Q: What surface does the nanobody cover on this target, a DUF3846 domain-containing protein from Ammoniphilus?

Target: MIKIMLKLPGQEQADPREVKSVQDLEKLMEGEFELTEDDQLPGIYILVNEEARGVKAHNFTIQSEGAHDWVYGPSVMLAMQDDQATSLTEQQIEQIHAYFASARMYK

Starting nanobody, numbered sequentially along its chain: QVQLQESGGGLVQPGGSLRLSCAASGSTGYIFQAGWYRQPPGKQREWVATIRRSGRTKYADSVKGRFAISRDNAKNTVYLQMNDLKPEDTAVYYCNAFSPFSISWGQGTQVTVSS

This is the structural model for those sequences.
Amino acid sequence: MIKIMLKLPGQEQADPREVKSVQDLEKLMEGEFELTEDDQLPGIYILVNEEARGVKAHNFTIQSEGAHDWVYGPSVMLAMQDDQATSLTEQQIEQIHAYFASARMYK
Amino acid sequence: QVQLQESGGGLVQPGGSLRLSCAASGSTGYIFQAGWYRQPPGKQREWVATIRRSGRTKYADSVKGRFAISRDNAKNTVYLQMNDLKPEDTAVYYCNAFSPFSISWGQGTQVTVSS
């Protein structure tokens, strides 16, 4: 079991969940997904459902130097250490909360 | 776990072509995303290309129109076709694979483009 954060379209904040399998992640993501990042969330990986683009509701915008991208549908945030998924720490959960508080203020 | 092995590197003249291969073994049914990265001499590793399970691809600007990433699911192999090679493409090329709970890396293959 690892602790992740699930962000749904229309919600102000991500909510904690626990997962242990690919099936758990696919259910939360409503399909297959890919891994991306945001410059403001170092060490935290963002799962996005690329098939949701233009089909499901806009969720939030990720930002990296020189690029913006839109996340559609549900999104999972998880941590990795040594290329292995690990539970989000309390500090990482606080970073995610601050991230979405900031994103809501400017969007 | 997924294990990756690159091959196909070598010495090539400017304007030449090479095709890199990345053979995957282990729990390959859960590879959601594969990619190629490169590390030029004395520089940091940089992203080159990504292919998703759906077949969608993305490329770094420096290689667009010259490189093509592809996959053969029957062989569990990801390819990087490199055309119109330039001296600045000289690097160790690494493949990686994302399986939802882990990222796997290969050991790398050297590509040298020199006149």
């Amino acid at each position: 079991m690892i602790k992740i954060m699930l962000k749904l379209p229309g919600q102000e904040q991500a909510d904690p969940r626990e997962v242990k399998s690919v099936q758990d992640l696919e259910k939360l993501m409503e399909g297959e997904f890919e891994l991306t990042e945001d410059d403001q969330l170092p060490g935290i990986y963002i799962l996005v459902n690329e098939e949701a683009r233009g089909v499901k509701a806009h969720n939030f915008t990720i930002q990296s130097e020189g690029a913006h991208d839109w996340v559609y549908g549900p999104s999972v945030m998880l941590a990795m250490q040594d290329d292995q998924a690990t539970s989000l720490t309390e500090q990482q959960i606080e970073q995610i909360h601050a991230y979405f508080a900031s994103a809501r203020m400017y969007k | 776990q997924v294990q990756l092995q690159e091959s196909g590197g070598g010495l090539v003249q400017p304007g030449g072509s090479l095709r890199l291969s990345c053979a995957a073994s282990g729990s390959t049914g859960y590879i959601f995303q594969a990619g190629w990265y490169r590390q030029p001499p004395g520089k940091q590793r940089e992203w080159v290309a990504t292919i998703r399970r759906s077949g969608r691809t993305k490329y770094a600007d420096s290689v667009k129109g010259r490189f093509a990433i592809s996959r053969d699911n029957a062989k569990n192999t990801v390819y990087l076709q490199m055309n119109d090679l330039k001296p600045e493409d000289t690097a160790v090329y690494y493949c990686n694979a994302f399986s939802p709970f882990s990222i796997s890396w290969g050991q790398g293959t050297q590509v040298t483009v020199s006149s």

A: It covers a hydrophobic patch bordered by acidic residues. In CDR3, Phe98, Phe101 and Ile103 pack against target residues including Val22, Leu25, Phe33, Leu35 and Met80. In CDR2, Arg52 and Arg53 form salt bridges with target Glu34 and Glu32. All structures and outcomes here are computed rather than measured, reflecting how a prediction model rates each mutant's interface.

Q: What happens with the binder substitutions phenylalanine 32 to leucine, arginine 52 to tyrosine and arginine 56 to leucine?

A: The mutant ranks far worse, with no reliable pose. It gives up the ring lying on target Val22 and Phe33 and the positive charges beside target Glu34 and Glu50, plausibly a poor trade on an acidic surface.

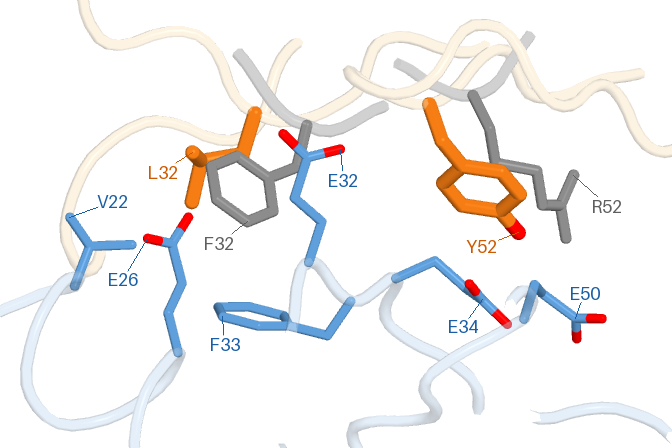
Binder positions 32 (to leucine) and 52 (to tyrosine) near target Phe33 and Glu34, with old side chains gray, new ones orange and target residues blue. Dashes in these pictures mark polar contacts in a single prediction; the text goes by what most predictions agree on, which may be fewer bonds.

Q: And phenylalanine 32 to glutamate, proline 100 to arginine and phenylalanine 101 to histidine?

A: These are predicted to diminish binding sharply, leaving the pose uncertain. All three original residues touch target Val22, and charged or polar replacements probably suit that greasy spot badly.

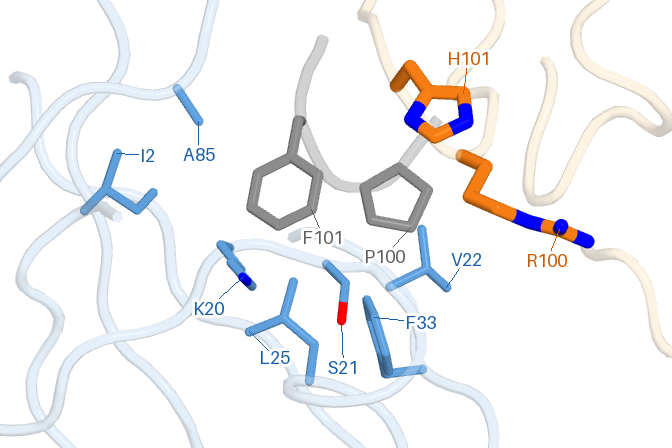
Phenylalanine 101 to histidine and proline 100 to arginine, overlaid near target Val22 and Leu25.

Q: What about arginine 53 to histidine, phenylalanine 98 to leucine and proline 100 to valine?

A: They are computed to be strongly unfavorable. No dependable pose emerges, but histidine would likely weaken the salt bridge to target Glu32, and leucine offers less surface to target Phe33, Leu35 and Met80.

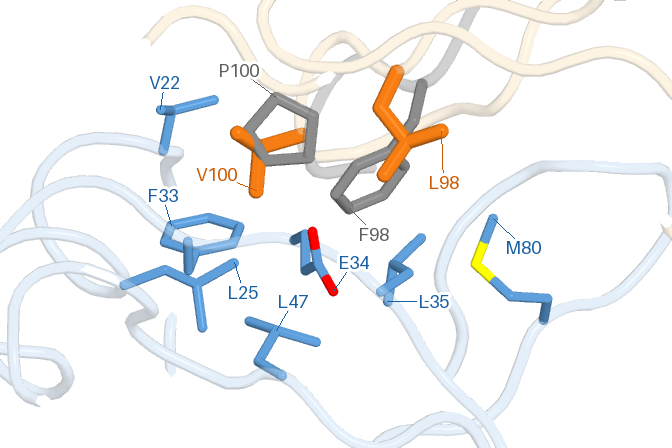
Proline 100 to valine and phenylalanine 98 to leucine, near target Phe33 and Leu35.

Q: Isoleucine 103 to leucine, alone?

A: It ranks far worse, and the model cannot place the binder confidently. Isoleucine packs against target Met80 and shares a backbone hydrogen bond with target Asp83. Its beta-branched shape may fit that spot better than leucine's.

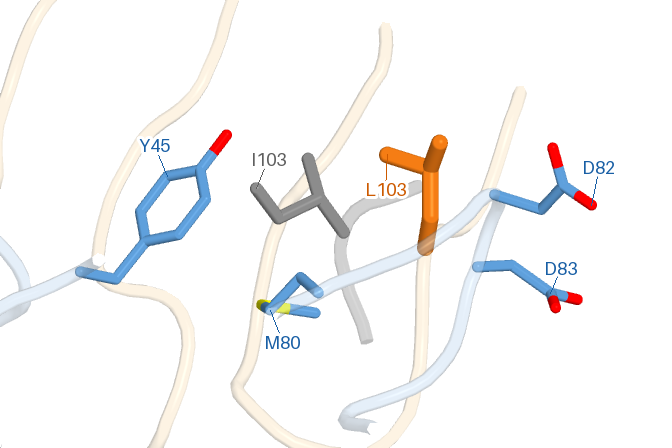
Isoleucine 103 to leucine, beside target Met80 and Asp83.

Q: How about tyrosine 30 to arginine, arginine 52 to serine and phenylalanine 101 to methionine?

A: This mutant is predicted to boost binding and becomes the best design so far. Ser52 replaces the salt bridge to target Glu34 with a hydrogen bond. Flexible Met101 keeps most of the ring's contacts, including target Ile2, Val22 and Leu25, and the backbone bond to target Ala85. Position 30 leaves target Val22 and finds no steady partner. The contacts do not reveal which substitution helps.

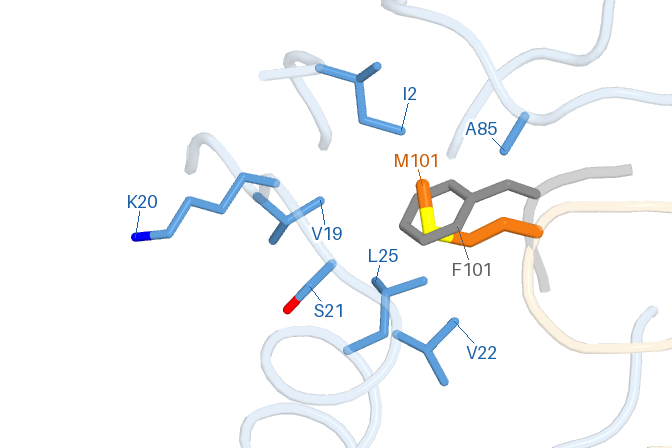
Phenylalanine 101 to methionine, among target Ile2, Val22, Leu25 and Ala85.

Q: On that design, glycine 29 to tyrosine, glutamine 33 to asparagine and proline 100 to glycine?

A: Affinity is expected to rise, so all three carry forward. The shorter Asn33 keeps the hydrogen bond to the backbone of target Leu35 and now packs against that residue too. Gly100 only grazes target Val22, and Tyr29 has no consistent contact. Elsewhere, binder Ser54 gains a hydrogen bond to target Glu34, and binder Phe32 regains target Val22. Glycine may let the loop settle, but the credit cannot be divided.

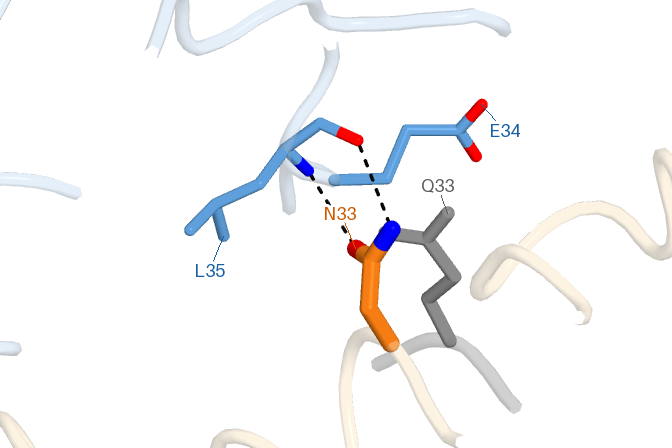
Glutamine 33 to asparagine, beside target Glu34 and Leu35.

Q: Serine 54 to isoleucine, arginine 56 to threonine and phenylalanine 98 to histidine?

A: The mutant ranks far below the best design so far and has no trustworthy pose. Binder Arg56 by now bridges to target Glu34, Glu50 and Asp69, which threonine cannot do. Ser54's hydroxyl also goes, and histidine brings polarity to the hydrophobic patch.

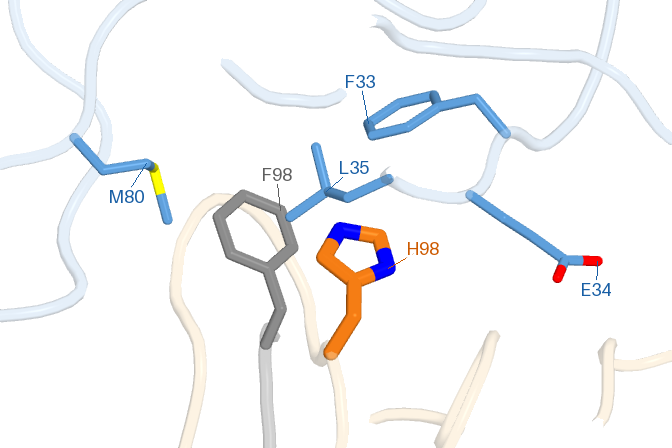
Phenylalanine 98 to histidine, near target Phe33, Leu35 and Met80.

Q: Phenylalanine 98 to tyrosine, by itself?

A: Predicted binding is essentially unchanged, and phenylalanine stays. Tyrosine loses target Phe33 but keeps Leu35 and Met80, suggesting that either ring can serve.

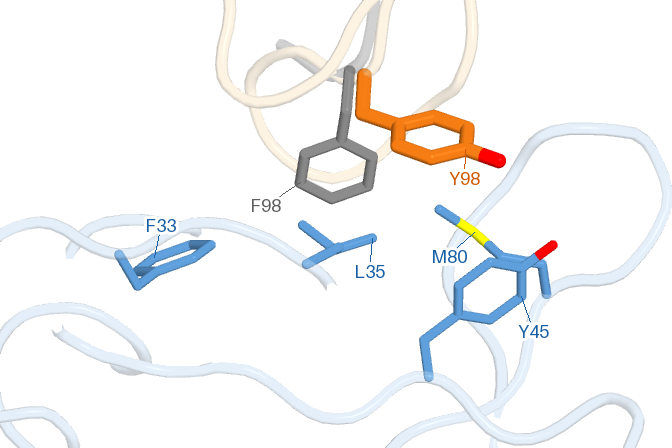
Phenylalanine 98 to tyrosine, near target Phe33, Leu35 and Met80.

Q: Arginine 30 to asparagine, serine 52 to tyrosine and methionine 101 to glutamine?

A: A large drop in affinity is expected, with the pose unresolved. In the best design so far, Arg30 has acquired salt bridges to target Glu26 and Glu32, which asparagine cannot form. Tyrosine may crowd target Glu34, and glutamine is polar where methionine meets target Ile2 and Leu25.

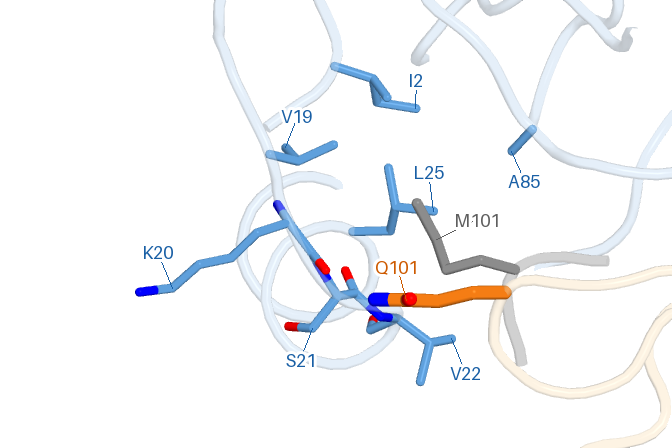
Methionine 101 to glutamine, overlaid near target Ile2, Val22 and Leu25.

Q: Arginine 56 to lysine, phenylalanine 98 to isoleucine and methionine 101 to tyrosine?

A: This set is computed to be highly unfavorable and yields no clear pose. Lysine keeps the charge but may not span target Glu34, Glu50 and Asp69. Position 98 loses its ring, and position 101 brings a hydroxyl to a nonpolar site.

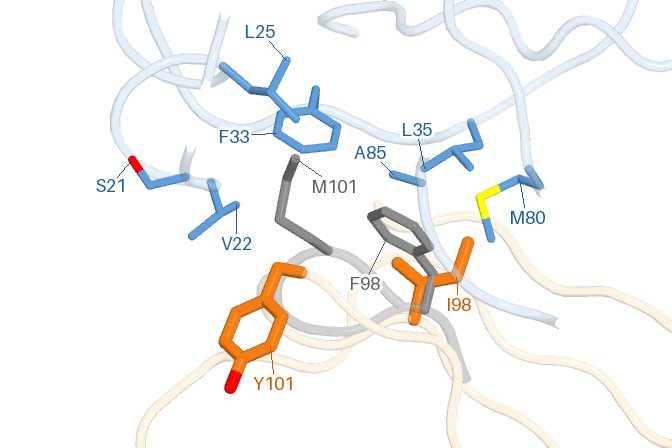
Methionine 101 to tyrosine and phenylalanine 98 to isoleucine, overlaid near target Leu25 and Met80.

Q: Tyrosine 29 to asparagine, asparagine 33 to isoleucine and serine 102 to leucine?

A: It ranks worse, and the binder shifts. Ile33 packs on target Phe33 and Glu34, but its side chain cannot hydrogen-bond to the target's Leu35 backbone. Binder Ser52 and Ser54 lose their bonds to target Glu34. Leu102 adds target Asp83 to its Gln84 contact, apparently too little compensation, while position 29 still has no steady partner.

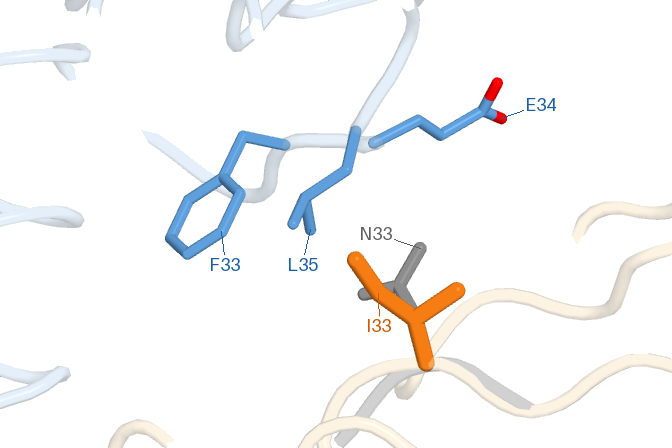
Asparagine 33 to isoleucine, overlaid near target Phe33, Glu34 and Leu35.

Q: Serine 54 to asparagine, methionine 101 to glutamate and serine 102 to alanine?

A: These are predicted to diminish binding. Glu101 holds the backbone bond to target Ala85 but loses target Ile2, Ser21 and Leu25, as might be expected of a charge in a hydrophobic site. Asn54 and Ala102 merely brush the target, and the serine hydrogen bonds to target Glu34 disappear.

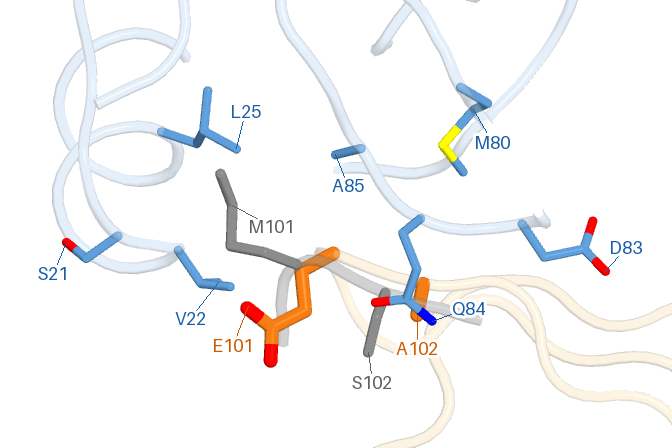
Methionine 101 to glutamate and serine 102 to alanine, near target Val22, Gln84 and Ala85.

Q: Serine 54 to alanine, on its own?

A: It ranks about level, so serine remains. Positions 52 and 54 both lose their hydrogen bonds to target Glu34, which suggests those bonds are dispensable, or offset by new packing such as binder Phe98 on target Leu47.

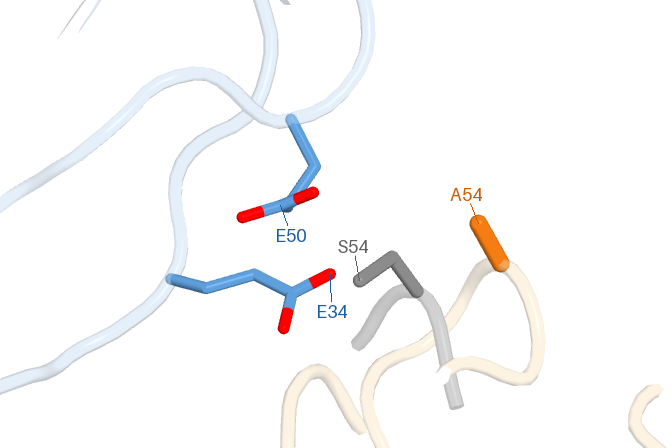
Serine 54 to alanine, near target Glu34 and Glu50.

Q: Arginine 30 to lysine?

A: Lysine is expected to enhance affinity, giving a new best design so far. Both residues form salt bridges with target Glu26 and Glu32, so the contacts leave the gain unexplained.

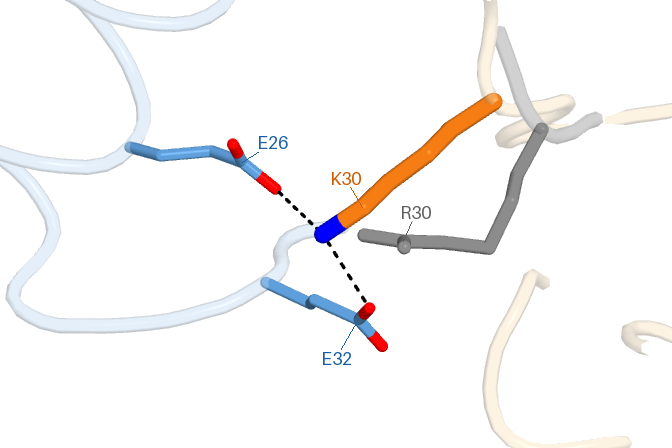
Arginine 30 to lysine, beside target Glu26 and Glu32.

Q: With that lysine in place, phenylalanine 98 to tyrosine, glycine 100 to glutamine and serine 102 to threonine?

A: The mutant ranks much worse, without a credible pose. Tyrosine alone was neutral earlier, so suspicion falls on the other two substitutions or the combination. Glutamine may crowd target Val22, and threonine adds branching beside target Gln84.

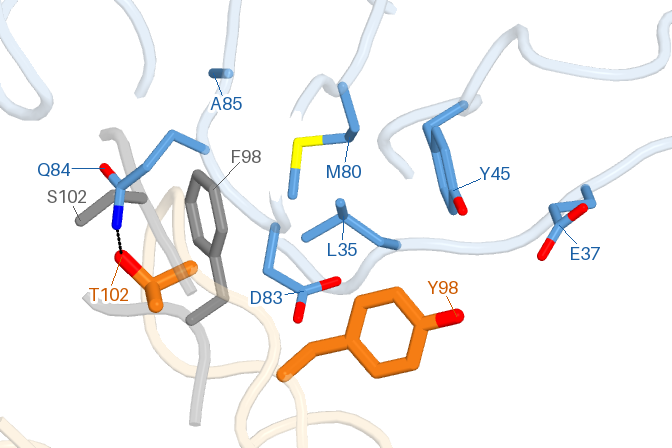
Phenylalanine 98 to tyrosine and serine 102 to threonine, near target Met80 and Gln84.

Q: Lysine 30 to arginine, phenylalanine 32 to methionine and isoleucine 103 to leucine?

A: Together they are computed to be unfavorable. Arg30 bridges only to target Glu32, and Met32 keeps target Phe33 but loses Val22. Leu103 retains the backbone bond to target Asp83 yet leaves Met80, so leucine's earlier cost may owe more to packing than to backbone pairing.

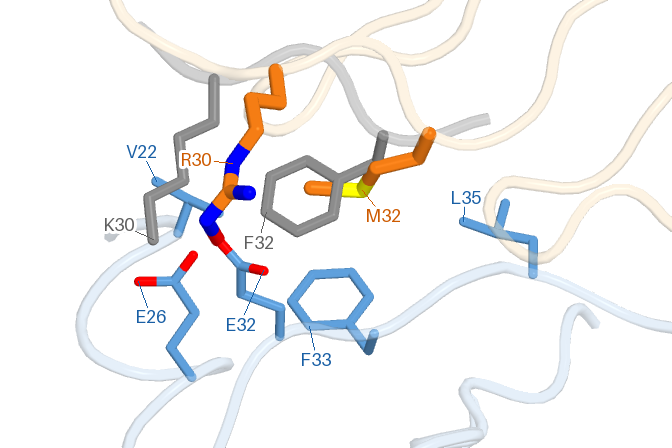
Phenylalanine 32 to methionine and lysine 30 to arginine, near target Val22, Glu26 and Glu32.

Q: Asparagine 33 to tyrosine, methionine 101 to tyrosine and isoleucine 103 to glutamate?

A: They are expected to reduce affinity greatly, and the binder adopts a different pose. Tyr33 moves to the target's Glu50 and Arg53, Tyr101 to target Trp70, and Glu103 loses steady contact, possibly repelled by target Asp83. The hydrogen bonds to the target backbone at Leu35, Asp83 and Ala85 are gone.

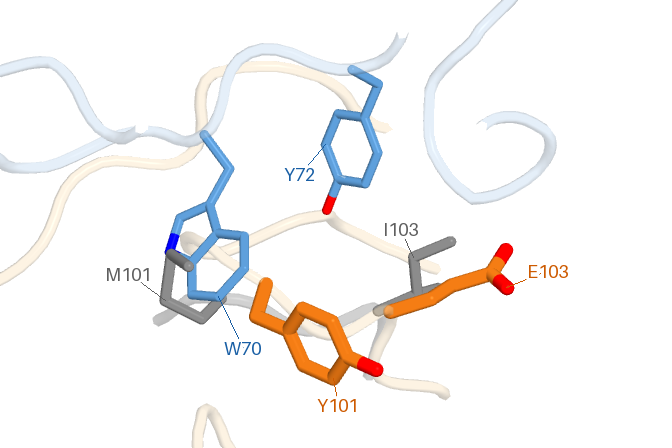
Methionine 101 to tyrosine and isoleucine 103 to glutamate, overlaid near target Trp70 and Tyr72.

Q: Which design is best overall?

A: The one carrying Tyr29, Lys30, Asn33, Ser52, Gly100 and Met101. It ranks far better than the start, with a confidently predicted interface.

Its sequence: QVQLQESGGGLVQPGGSLRLSCAASGSTYKIFNAGWYRQPPGKQREWVATISRSGRTKYADSVKGRFAISRDNAKNTVYLQMNDLKPEDTAVYYCNAFSGMSISWGQGTQVTVSS

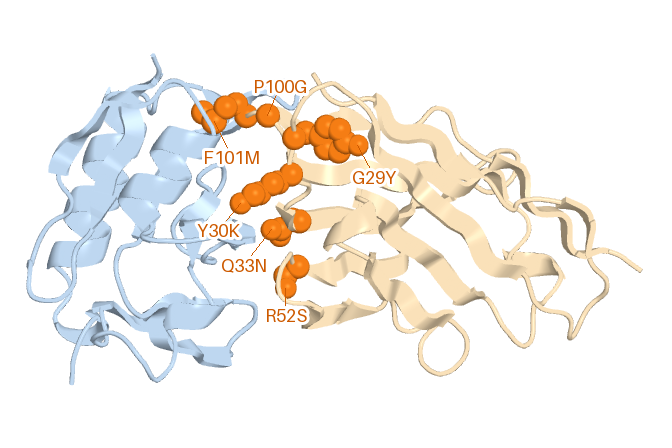
The final complex, with the target pale blue, the binder pale orange and the substituted side chains as orange spheres.

Q: What does this target want from a binder?

A: The predictions favor a hydrophobic center: phenylalanine at binder position 32, phenylalanine or tyrosine at 98, methionine at 101 and isoleucine at 103, covering target Val22, Leu25, Phe33, Leu35 and Met80. Hydrogen bonds from binder positions 33, 101 and 103 to the target backbone anchor it, with asparagine suiting 33. Around the edge, they favor positive charges: binder Lys30, Arg53 and Arg56 facing target Glu26, Glu32, Glu34, Glu50 and Asp69. Small residues suit binder positions 52, 54 and 100.

They disfavor leucine at 103 and, on evidence from combined substitutions only, charged or polar side chains in the center, loss of the ring at 98, bulk at 33 or 100, and replacing Arg56.